# Fitting a nanobody to an HD/PDEase domain protein

How does a binder grip a surface that is both oily and charged? This site, on an HD/PDEase domain-containing protein from Pseudomonadota, mixes hydrophobic helical side chains with acidic and basic ones. A nanobody must cover the former without stranding the latter away from water or a polar partner. Every structure and outcome here is computed from models of the complex rather than measured.

Target: MLNRKSTSNDGMVLDALLYAHELHKGQVRKGSNLPYINHPVAVSYLVAQYKRSKHLADLITAALLHDLVEDTTATLVDIEKRFSPMVAGLVHELTSDRNEIERLGKLAYLQQKFLKLSKYALVIKLADRLHNVSDQPTEQTLADTLILMNYLEQHRELTRTQEQLVDQIVKTCFRKQSPQVDA

Starting nanobody: QVQLQESGGGLVQAGGSLRLSCTASGRTSSIIVMGWFRQAPGKDREFVAAIFWRSGSTDNAGSVKGRFTISRDNAKNTVYLQMNSLKPEDTAVYYCAAVSVSPSDPSDVDGYWGQGTQVTVSS

Modelled complex:
Amino acid sequence: MLNRKSTSNDGMVLDALLYAHELHKGQVRKGSNLPYINHPVAVSYLVAQYKRSKHLADLITAALLHDLVEDTTATLVDIEKRFSPMVAGLVHELTSDRNEIERLGKLAYLQQKFLKLSKYALVIKLADRLHNVSDQPTEQTLADTLILMNYLEQHRELTRTQEQLVDQIVKTCFRKQSPQVDA
Amino acid sequence: QVQLQESGGGLVQAGGSLRLSCTASGRTSSIIVMGWFRQAPGKDREFVAAIFWRSGSTDNAGSVKGRFTISRDNAKNTVYLQMNSLKPEDTAVYYCAAVSVSPSDPSDVDGYWGQGTQVTVSS
Repeated sequence: MLNRKSTSNDGMVLDALLYAHELHKGQVRKGSNLPYINHPVAVSYLVAQYKRSKHLADLITAALLHDLVEDTTATLVDIEKRFSPMVAGLVHELTSDRNEIERLGKLAYLQQKFLKLSKYALVIKLADRLHNVSDQPTEQTLADTLILMNYLEQHRELTRTQEQLVDQIVKTCFRKQSPQVDA
Repeated sequence: QVQLQESGGGLVQAGGSLRLSCTASGRTSSIIVMGWFRQAPGKDREFVAAIFWRSGSTDNAGSVKGRFTISRDNAKNTVYLQMNSLKPEDTAVYYCAAVSVSPSDPSDVDGYWGQGTQVTVSS
């Protein structure tokens, strides 16, 4: 088997897809009832759409795997061995801390997390958020997301890619606004 | 606690231009995004254009891209929709809309809508 480590790591991305598919097997996305794997695939596509980087294969791989530790039996040790320390580090950053969510509440937890994520992990997290508001969002999801994006812009300097994703997230939420009945 | 006042609608011939204005008052510093929707007779209300309050970035629906331009005058808290190359299918009531942080709950947002202004494009 040929392993290429140049600017593209196609074997790594395909391996990640197959691994994520196996571990998410039997899980469904609420609302649509589509296989859960459709979510990490969509997130990986969004990362590829917005990001140019020599690390793009690592970022796509991490996007495909970002829910594995949170939602499956996968461990960070397994991910590091199968893929790389960079991928495992990104997945670690993207995995929720249940104790902190319970202590702070979901919105406050996410506000703090968005400020702390590394440059690359924030790109993946924003792509994750964009898919969530694009894929049958609840009204509460739209409201929380607008608060999160406003908070992020107020408290953190963003890269060009991060700004583009924030802009697209806010546009998506705004496009879904329902009119109130008023005079 | 944001109030929106629209103006600039009217009757125009196909190929013509029209400029809509929407002035925001109240807690304008809490606005996240502001823009325009429209509703044609017998159709659902649809997105037209938006401008991000902090960044100034803009978004246009595909159907109006290249013909409509949204802009902002910061000094007047006013958003404009310049509509060029108008077509009969642009006929609709145009609504200004804004989303802001709720004054009563900083973890929530409020949506605000203007009364609407009629735009009619004759063939």

Numbering is sequential along each chain, rather than by an antibody scheme. All substitutions are in the binder, and residues numbered above 123 belong to the target. Each mutant is built on and compared with the working design, the best so far, and its substitutions are kept only if it scores higher.

## Leucine in place of Val33, valine in place of Ser55

Val33 in CDR1 rests against the target's Val170 and Phe174, while Ser55 in CDR2 grazes Asp167. What does more hydrocarbon do at both?

Prediction: The pair is computed to be strongly unfavorable, and no reliable pose emerges. Leucine's shape may fit poorly, or valine may be unwelcome beside an acid; the two cannot be separated.

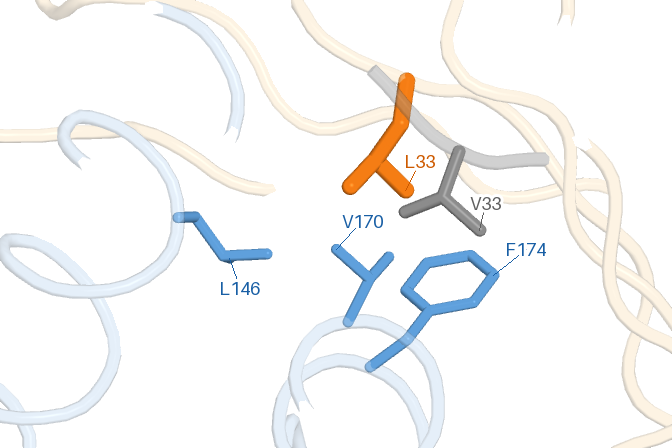
Leucine in place of Val33 near Leu146, Val170 and Phe174, with the old side chain gray, the new one orange and target residues blue. Each close-up shows one of several predicted models, with close polar atoms joined by dashes; the text follows the consensus of the predictions, so the two can differ.

## Tryptophan in place of Val109

Val109 in CDR3 covers the target's Ala143, Leu146 and Ile147. How does a large ring fare here?

Prediction: Predicted affinity is essentially unchanged. Trp109 keeps Ala143 and Ile147, while binder Val99 takes over Leu146. This patch seems to accommodate extra bulk without rewarding it.

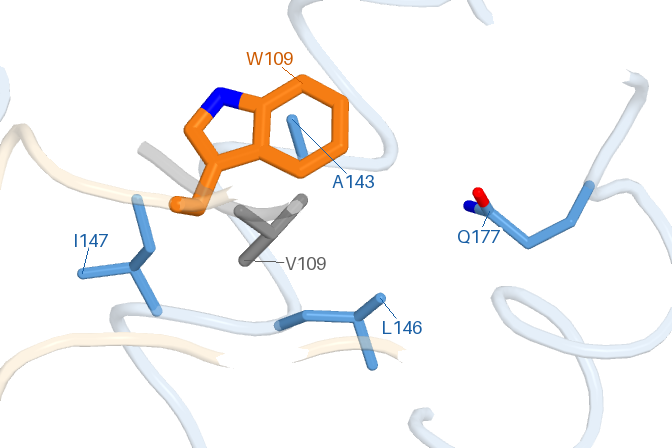
Tryptophan in place of Val109, with Ala143, Leu146, Ile147 and Gln177.

## Proline in place of Asp59

Asp59 in CDR2 lies against the target's Lys171 and forms a salt bridge with Arg175. What follows from a rigid, uncharged ring?

Prediction: The modelled interface deteriorates severely, leaving no dependable pose. Proline cannot pair with arginine and may also distort the backbone.

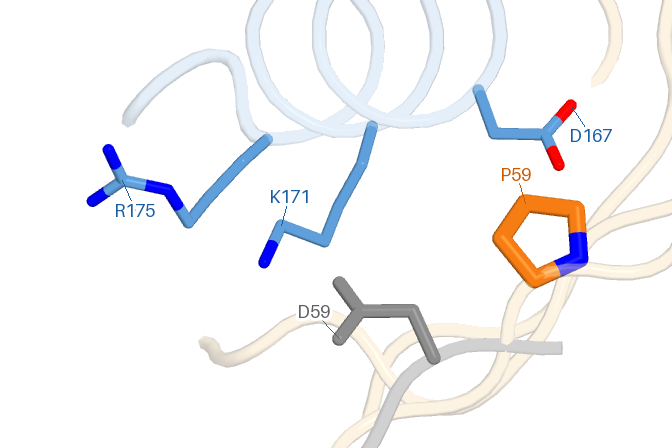
Proline in place of Asp59, with Asp167, Lys171 and Arg175.

## Alanine in place of Ser55

Ser55 only brushes the target's Asp167. Does its hydroxyl matter?

Prediction: The mutant scores level with the working design. Ala55 makes a glancing contact with Glu153 instead, so the hydroxyl appears dispensable at this stage.

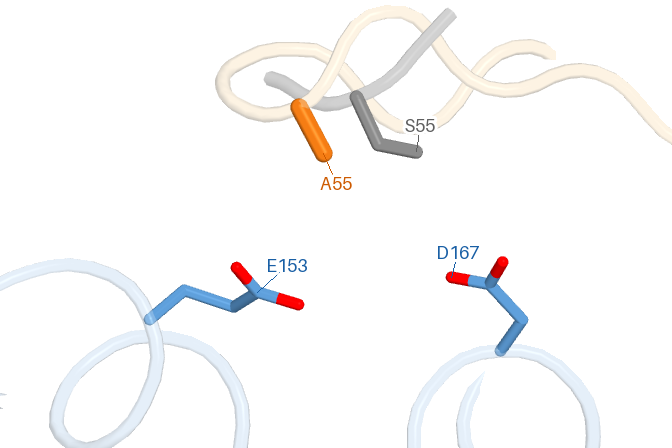
Alanine in place of Ser55, with Glu153 and Asp167.

## Glutamate in place of Ala97, serine in place of Gly111

In CDR3, Ala97 sits against the target's Phe174 and Gly111 skims Gln180. How are two polar side chains received?

Prediction: Predicted affinity falls. Glu97 still meets Phe174 and Ser111 grazes Gln177, but binder Ser57 loses its hydrogen bond to Asp167. Holding a charge against a hydrophobic ring is a plausible cost, though serine may contribute.

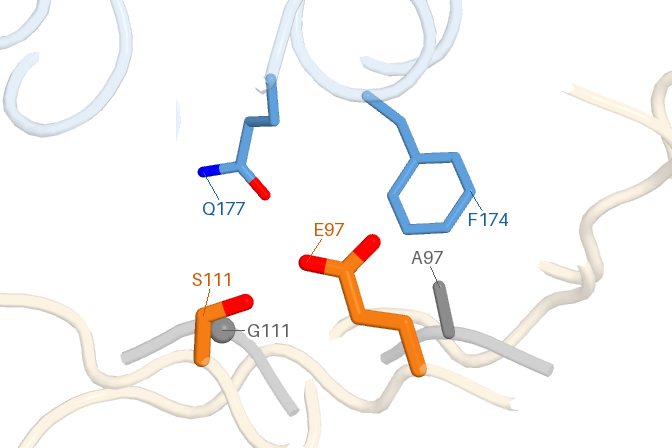
Glutamate in place of Ala97 and serine in place of Gly111, with Phe174 and Gln177.

## Asparagine in place of Asp59

Asp59 touches the target's Lys171 and pairs with Arg175. Can a neutral amide of similar shape stand in?

Prediction: The mutant scores far below the working design. The pose shifts, Asn59 hydrogen-bonds to Asp167 instead, and binder Thr58 loses its backbone hydrogen bond to Lys171. With size nearly unchanged, the missing negative charge is the likely cause, which fits the proline result too.

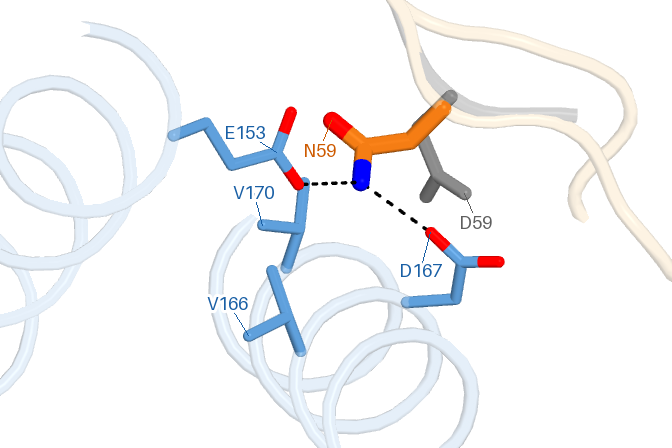
Asparagine in place of Asp59, the old binder laid onto the new pose, with Glu153, Val166, Asp167 and Val170.

## Isoleucine in place of Val33, tyrosine in place of Gly111

Val33 contacts the target's Val170 and Phe174, and Gly111 hardly reaches Gln180. What comes of enlarging both?

Prediction: The modelled interface improves, and this mutant becomes the working design. Ile33 keeps both partners, Tyr111 lies against Gln177, and binder Arg54 gains a salt bridge with Glu153. Tyrosine offers surface that glycine lacks, but either substitution could be responsible.

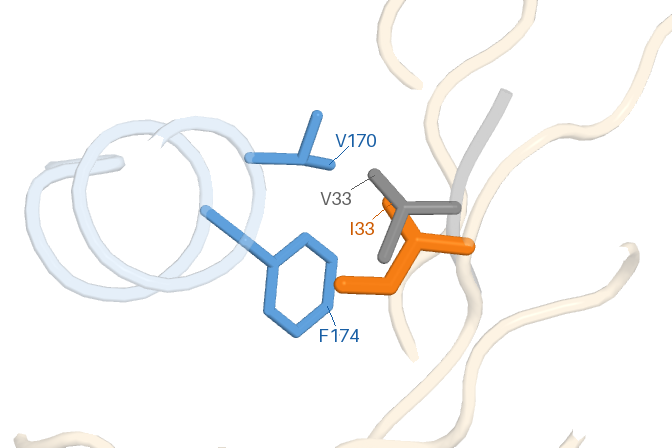
Isoleucine in place of Val33, with Val170 and Phe174.

## Lysine in place of Arg54, tyrosine in place of Asp105

Arg54 in CDR2 forms that salt bridge with the target's Glu153, whereas Asp105 in CDR3 has no lasting target contact. Which way does this pair move the design?

Prediction: Predicted affinity is higher, and both substitutions join the working design. Neither new residue holds a steady contact in this model, but binder Ser107 gains Ile147 and Val109 gains Leu146. CDR3 may settle differently, although the contacts offer no direct explanation.

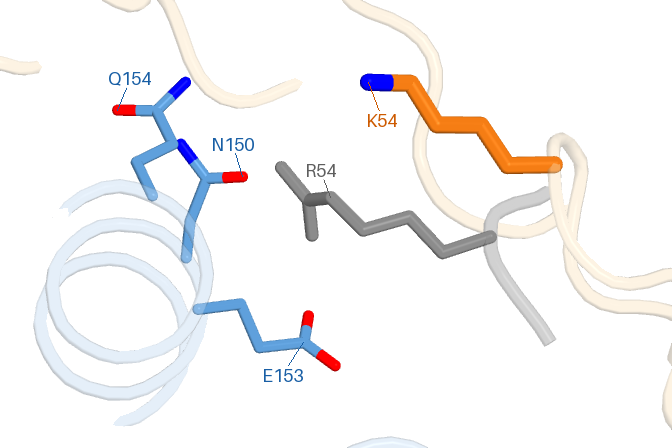
Lysine in place of Arg54, with Asn150, Glu153 and Gln154.

## Serine in place of Ala98, glycine in place of Ser107

In CDR3, Ala98 grazes the target's Phe174 and Ser107 rests on Ile147. How much can such small changes matter?

Prediction: Predicted affinity drops sharply. Ser98 still grazes Phe174, Gly107 scarcely meets Ile147, and binder Val101 loses both Leu146 and Ile147. The loop seems to loosen its hold on this patch, perhaps through glycine's flexibility, though serine could share the blame.

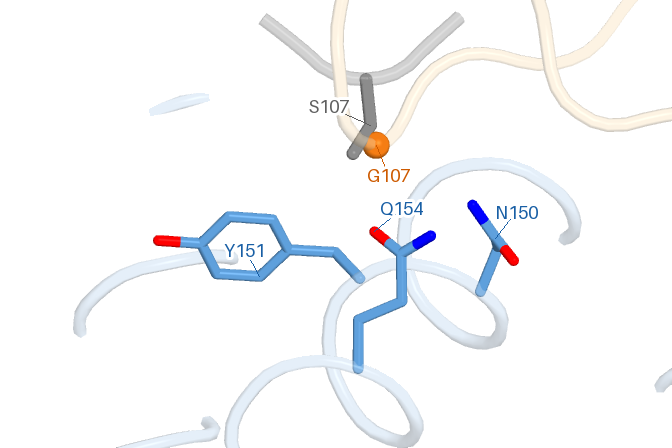
Glycine in place of Ser107, the old binder laid onto the new pose, with Asn150, Tyr151 and Gln154.

## Glutamate in place of Phe52, tryptophan in place of Asp59

Phe52 in CDR2 spans the target's Asp167, Val170 and Lys171, while Asp59 bridges to Arg175. Can acid and aromatic trade positions?

Prediction: The exchange is computed to be highly unfavorable, with no trustworthy pose. Losing Asp59 could suffice, given the earlier mutants, and Glu52 may also repel Asp167.

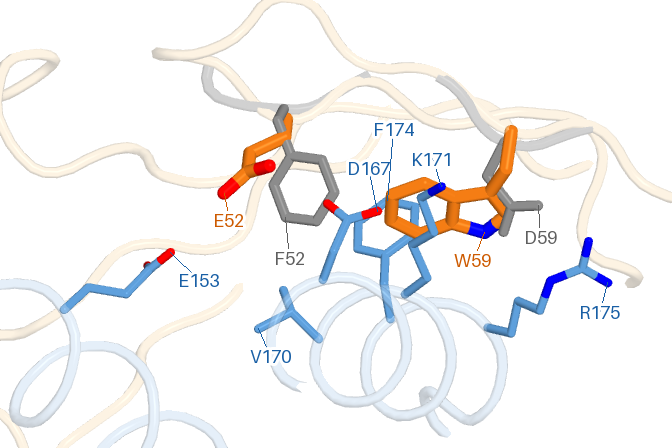
Glutamate in place of Phe52 and tryptophan in place of Asp59, laid onto the earlier design's pose, with Asp167, Val170, Lys171 and Arg175.

## Valine in place of Phe52

Phe52 lies across the target's Asp167, Val170 and Lys171. What happens with a smaller hydrophobic side chain?

Prediction: Predicted affinity rises, and Val52 enters the working design. It keeps Asp167 and Lys171 but gives up Val170. Binder Ile33 now reaches Lys171 and Ser55 hydrogen-bonds to Asp167, although two contacts with Arg175 are lost. Removing the ring may let its neighbors sit more comfortably against the helix.

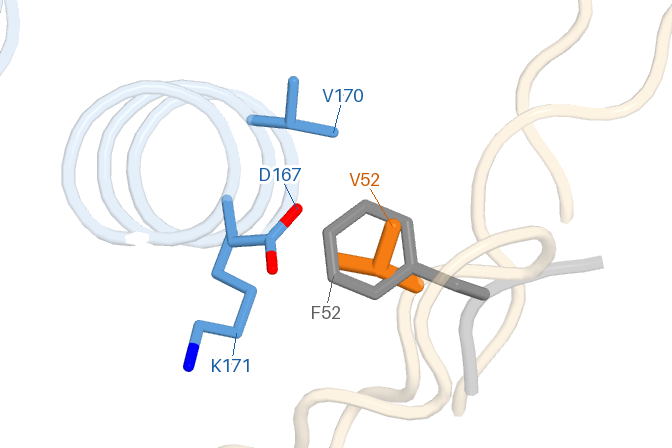
Valine in place of Phe52, with Asp167, Val170 and Lys171.

## Valine in place of Gly35, lysine in place of Ser57

Gly35 in CDR1 just reaches the target's Phe174. Ser57 in CDR2 touches Asp167 and hydrogen-bonds to Lys171. What do larger side chains bring?

Prediction: Predicted affinity is much lower, and no pose is convincing. Valine may crowd Phe174, while the new lysine may repel Lys171; either could be enough.

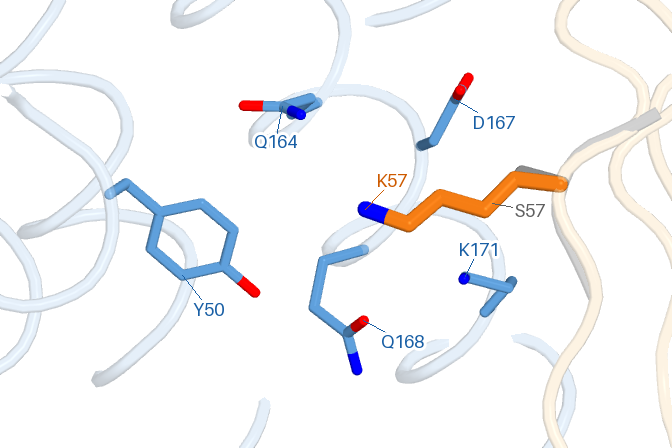
Lysine in place of Ser57, laid onto the earlier design's pose, with the target's Tyr50, Gln164, Asp167, Gln168 and Lys171.

## Serine in place of Gly35

Gly35 makes only slight contact with the target's Phe174. How does a small side chain fare on its own?

Prediction: The modelled interface deteriorates greatly. Ser35 presses on Phe174, while binder Ile33 loses Lys171, Phe37 loses Gln177 and Val52 loses Asp167. New contacts elsewhere do not compensate. Glycine probably leaves room that the target's ring needs, which would also fit the valine mutant.

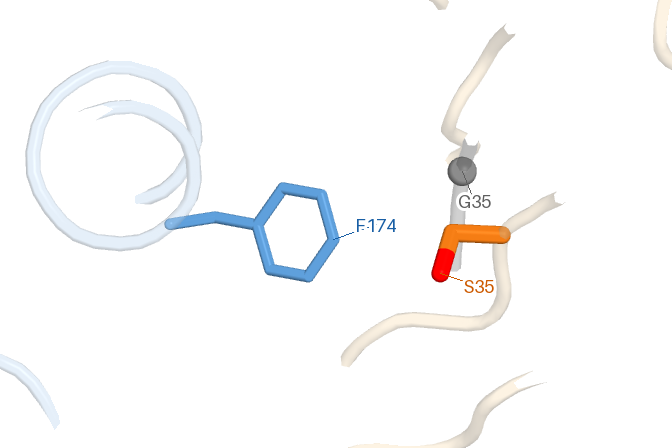
Serine in place of Gly35, with Phe174.

## Alanine in place of Ser100, asparagine in place of Val109

Ser100 in CDR3 has no regular target partner, while Val109 covers Ala143, Leu146 and Ile147. What if the first becomes nonpolar and the second polar?

Prediction: This mutant scores below the working design. Neither new residue keeps a steady contact, and binder Ser107 loses Ile147. Withdrawing hydrophobic cover is the likelier cause, though alanine is not tested alone.

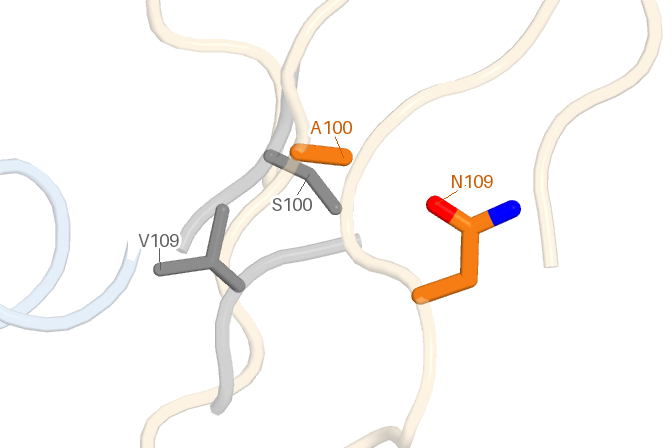
Asparagine in place of Val109 and alanine in place of Ser100, the old binder laid onto the new pose, with no target residue near enough to draw.

## Valine in place of Ile33

Ile33 touches the target's Val170, Lys171 and Phe174. What does restoring the original residue do?

Prediction: Predicted affinity holds about steady. Val33 loses only Lys171. This suggests that Tyr111 supplied the earlier paired gain, although the surrounding sequence has since changed.

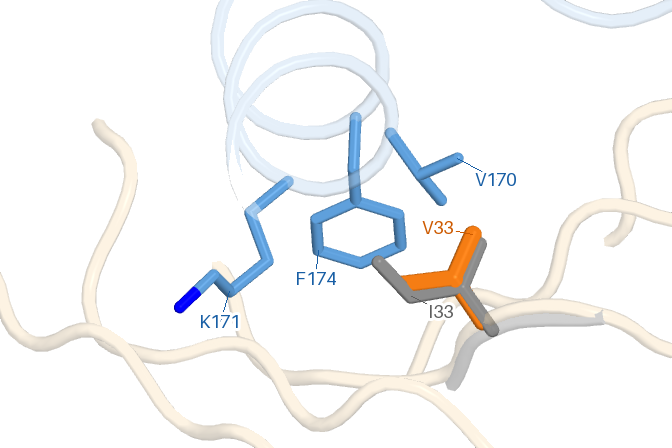
Valine in place of Ile33, with Val170, Lys171 and Phe174.

## Isoleucine in place of Val52, asparagine in place of Val109

Val52 meets the target's Asp167 and Lys171, and Val109 covers Ala143, Leu146 and Ile147. How do these substitutions combine?

Prediction: The combination is computed to be unfavorable. Ile52 adds Val170. Asn109 hydrogen-bonds to the Ala143 backbone and touches Ile147 but loses Leu146, and binder Ser107 again loses Ile147. Both Asn109 mutants score lower, which points to its polarity without clearing isoleucine.

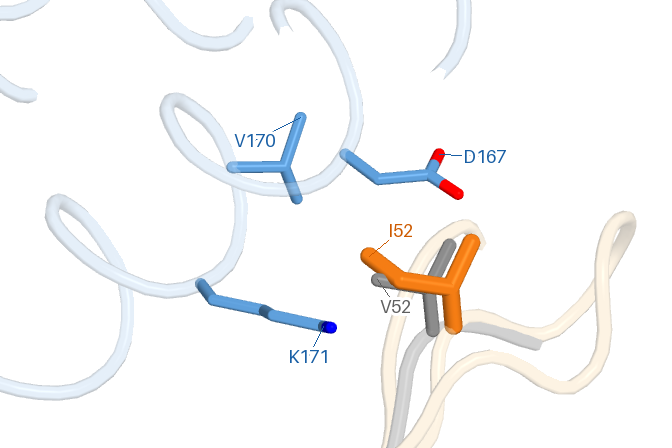
Isoleucine in place of Val52, with Asp167, Val170 and Lys171.

## What the target asks of a binder

The best design carries Ile33, Val52, Lys54, Tyr105 and Tyr111. It scores far above the start, with a confidently modelled interface.

Final nanobody: QVQLQESGGGLVQAGGSLRLSCTASGRTSSIIIMGWFRQAPGKDREFVAAIVWKSGSTDNAGSVKGRFTISRDNAKNTVYLQMNSLKPEDTAVYYCAAVSVSPSYPSDVDYYWGQGTQVTVSS

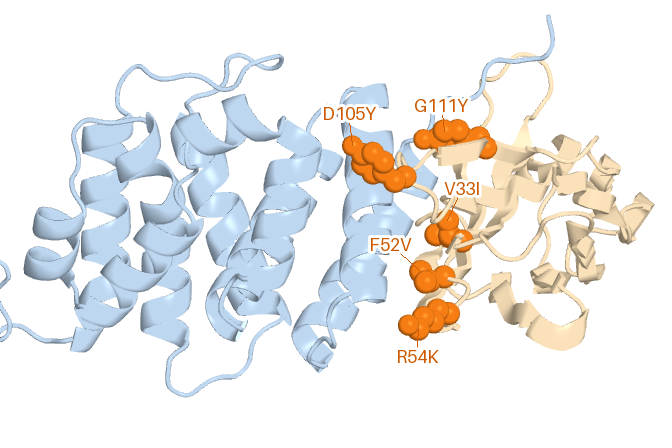
The whole final complex, target pale blue and binder pale orange, with side chains that differ from the start as orange spheres.

The predictions favor a hydrophobic cradle for the target's Phe174, built from binder Ile33, Phe37, Phe47, Ala50, Ala97 and Val99, with Gly35 leaving room. Valine serves about as well as isoleucine at position 33.

Along the same helix, they favor an acid at binder position 59 for Arg175, and valine over phenylalanine at 52. Ser55, Ser57 and the Thr58 backbone supply hydrogen bonds to Asp167 and Lys171. Lys54 forms a salt bridge with Glu153 in the final model, though not when first introduced.

In CDR3, Val101, Ser107 and a hydrophobic residue at 109 cover the target's Ala143, Leu146 and Ile147, while Tyr111 meets Gln177.

The clearest things to avoid are removing the charge at 59 and adding a side chain at 35. Paired substitutions also caution against an acid at 97, glycine at 107 and asparagine at 109.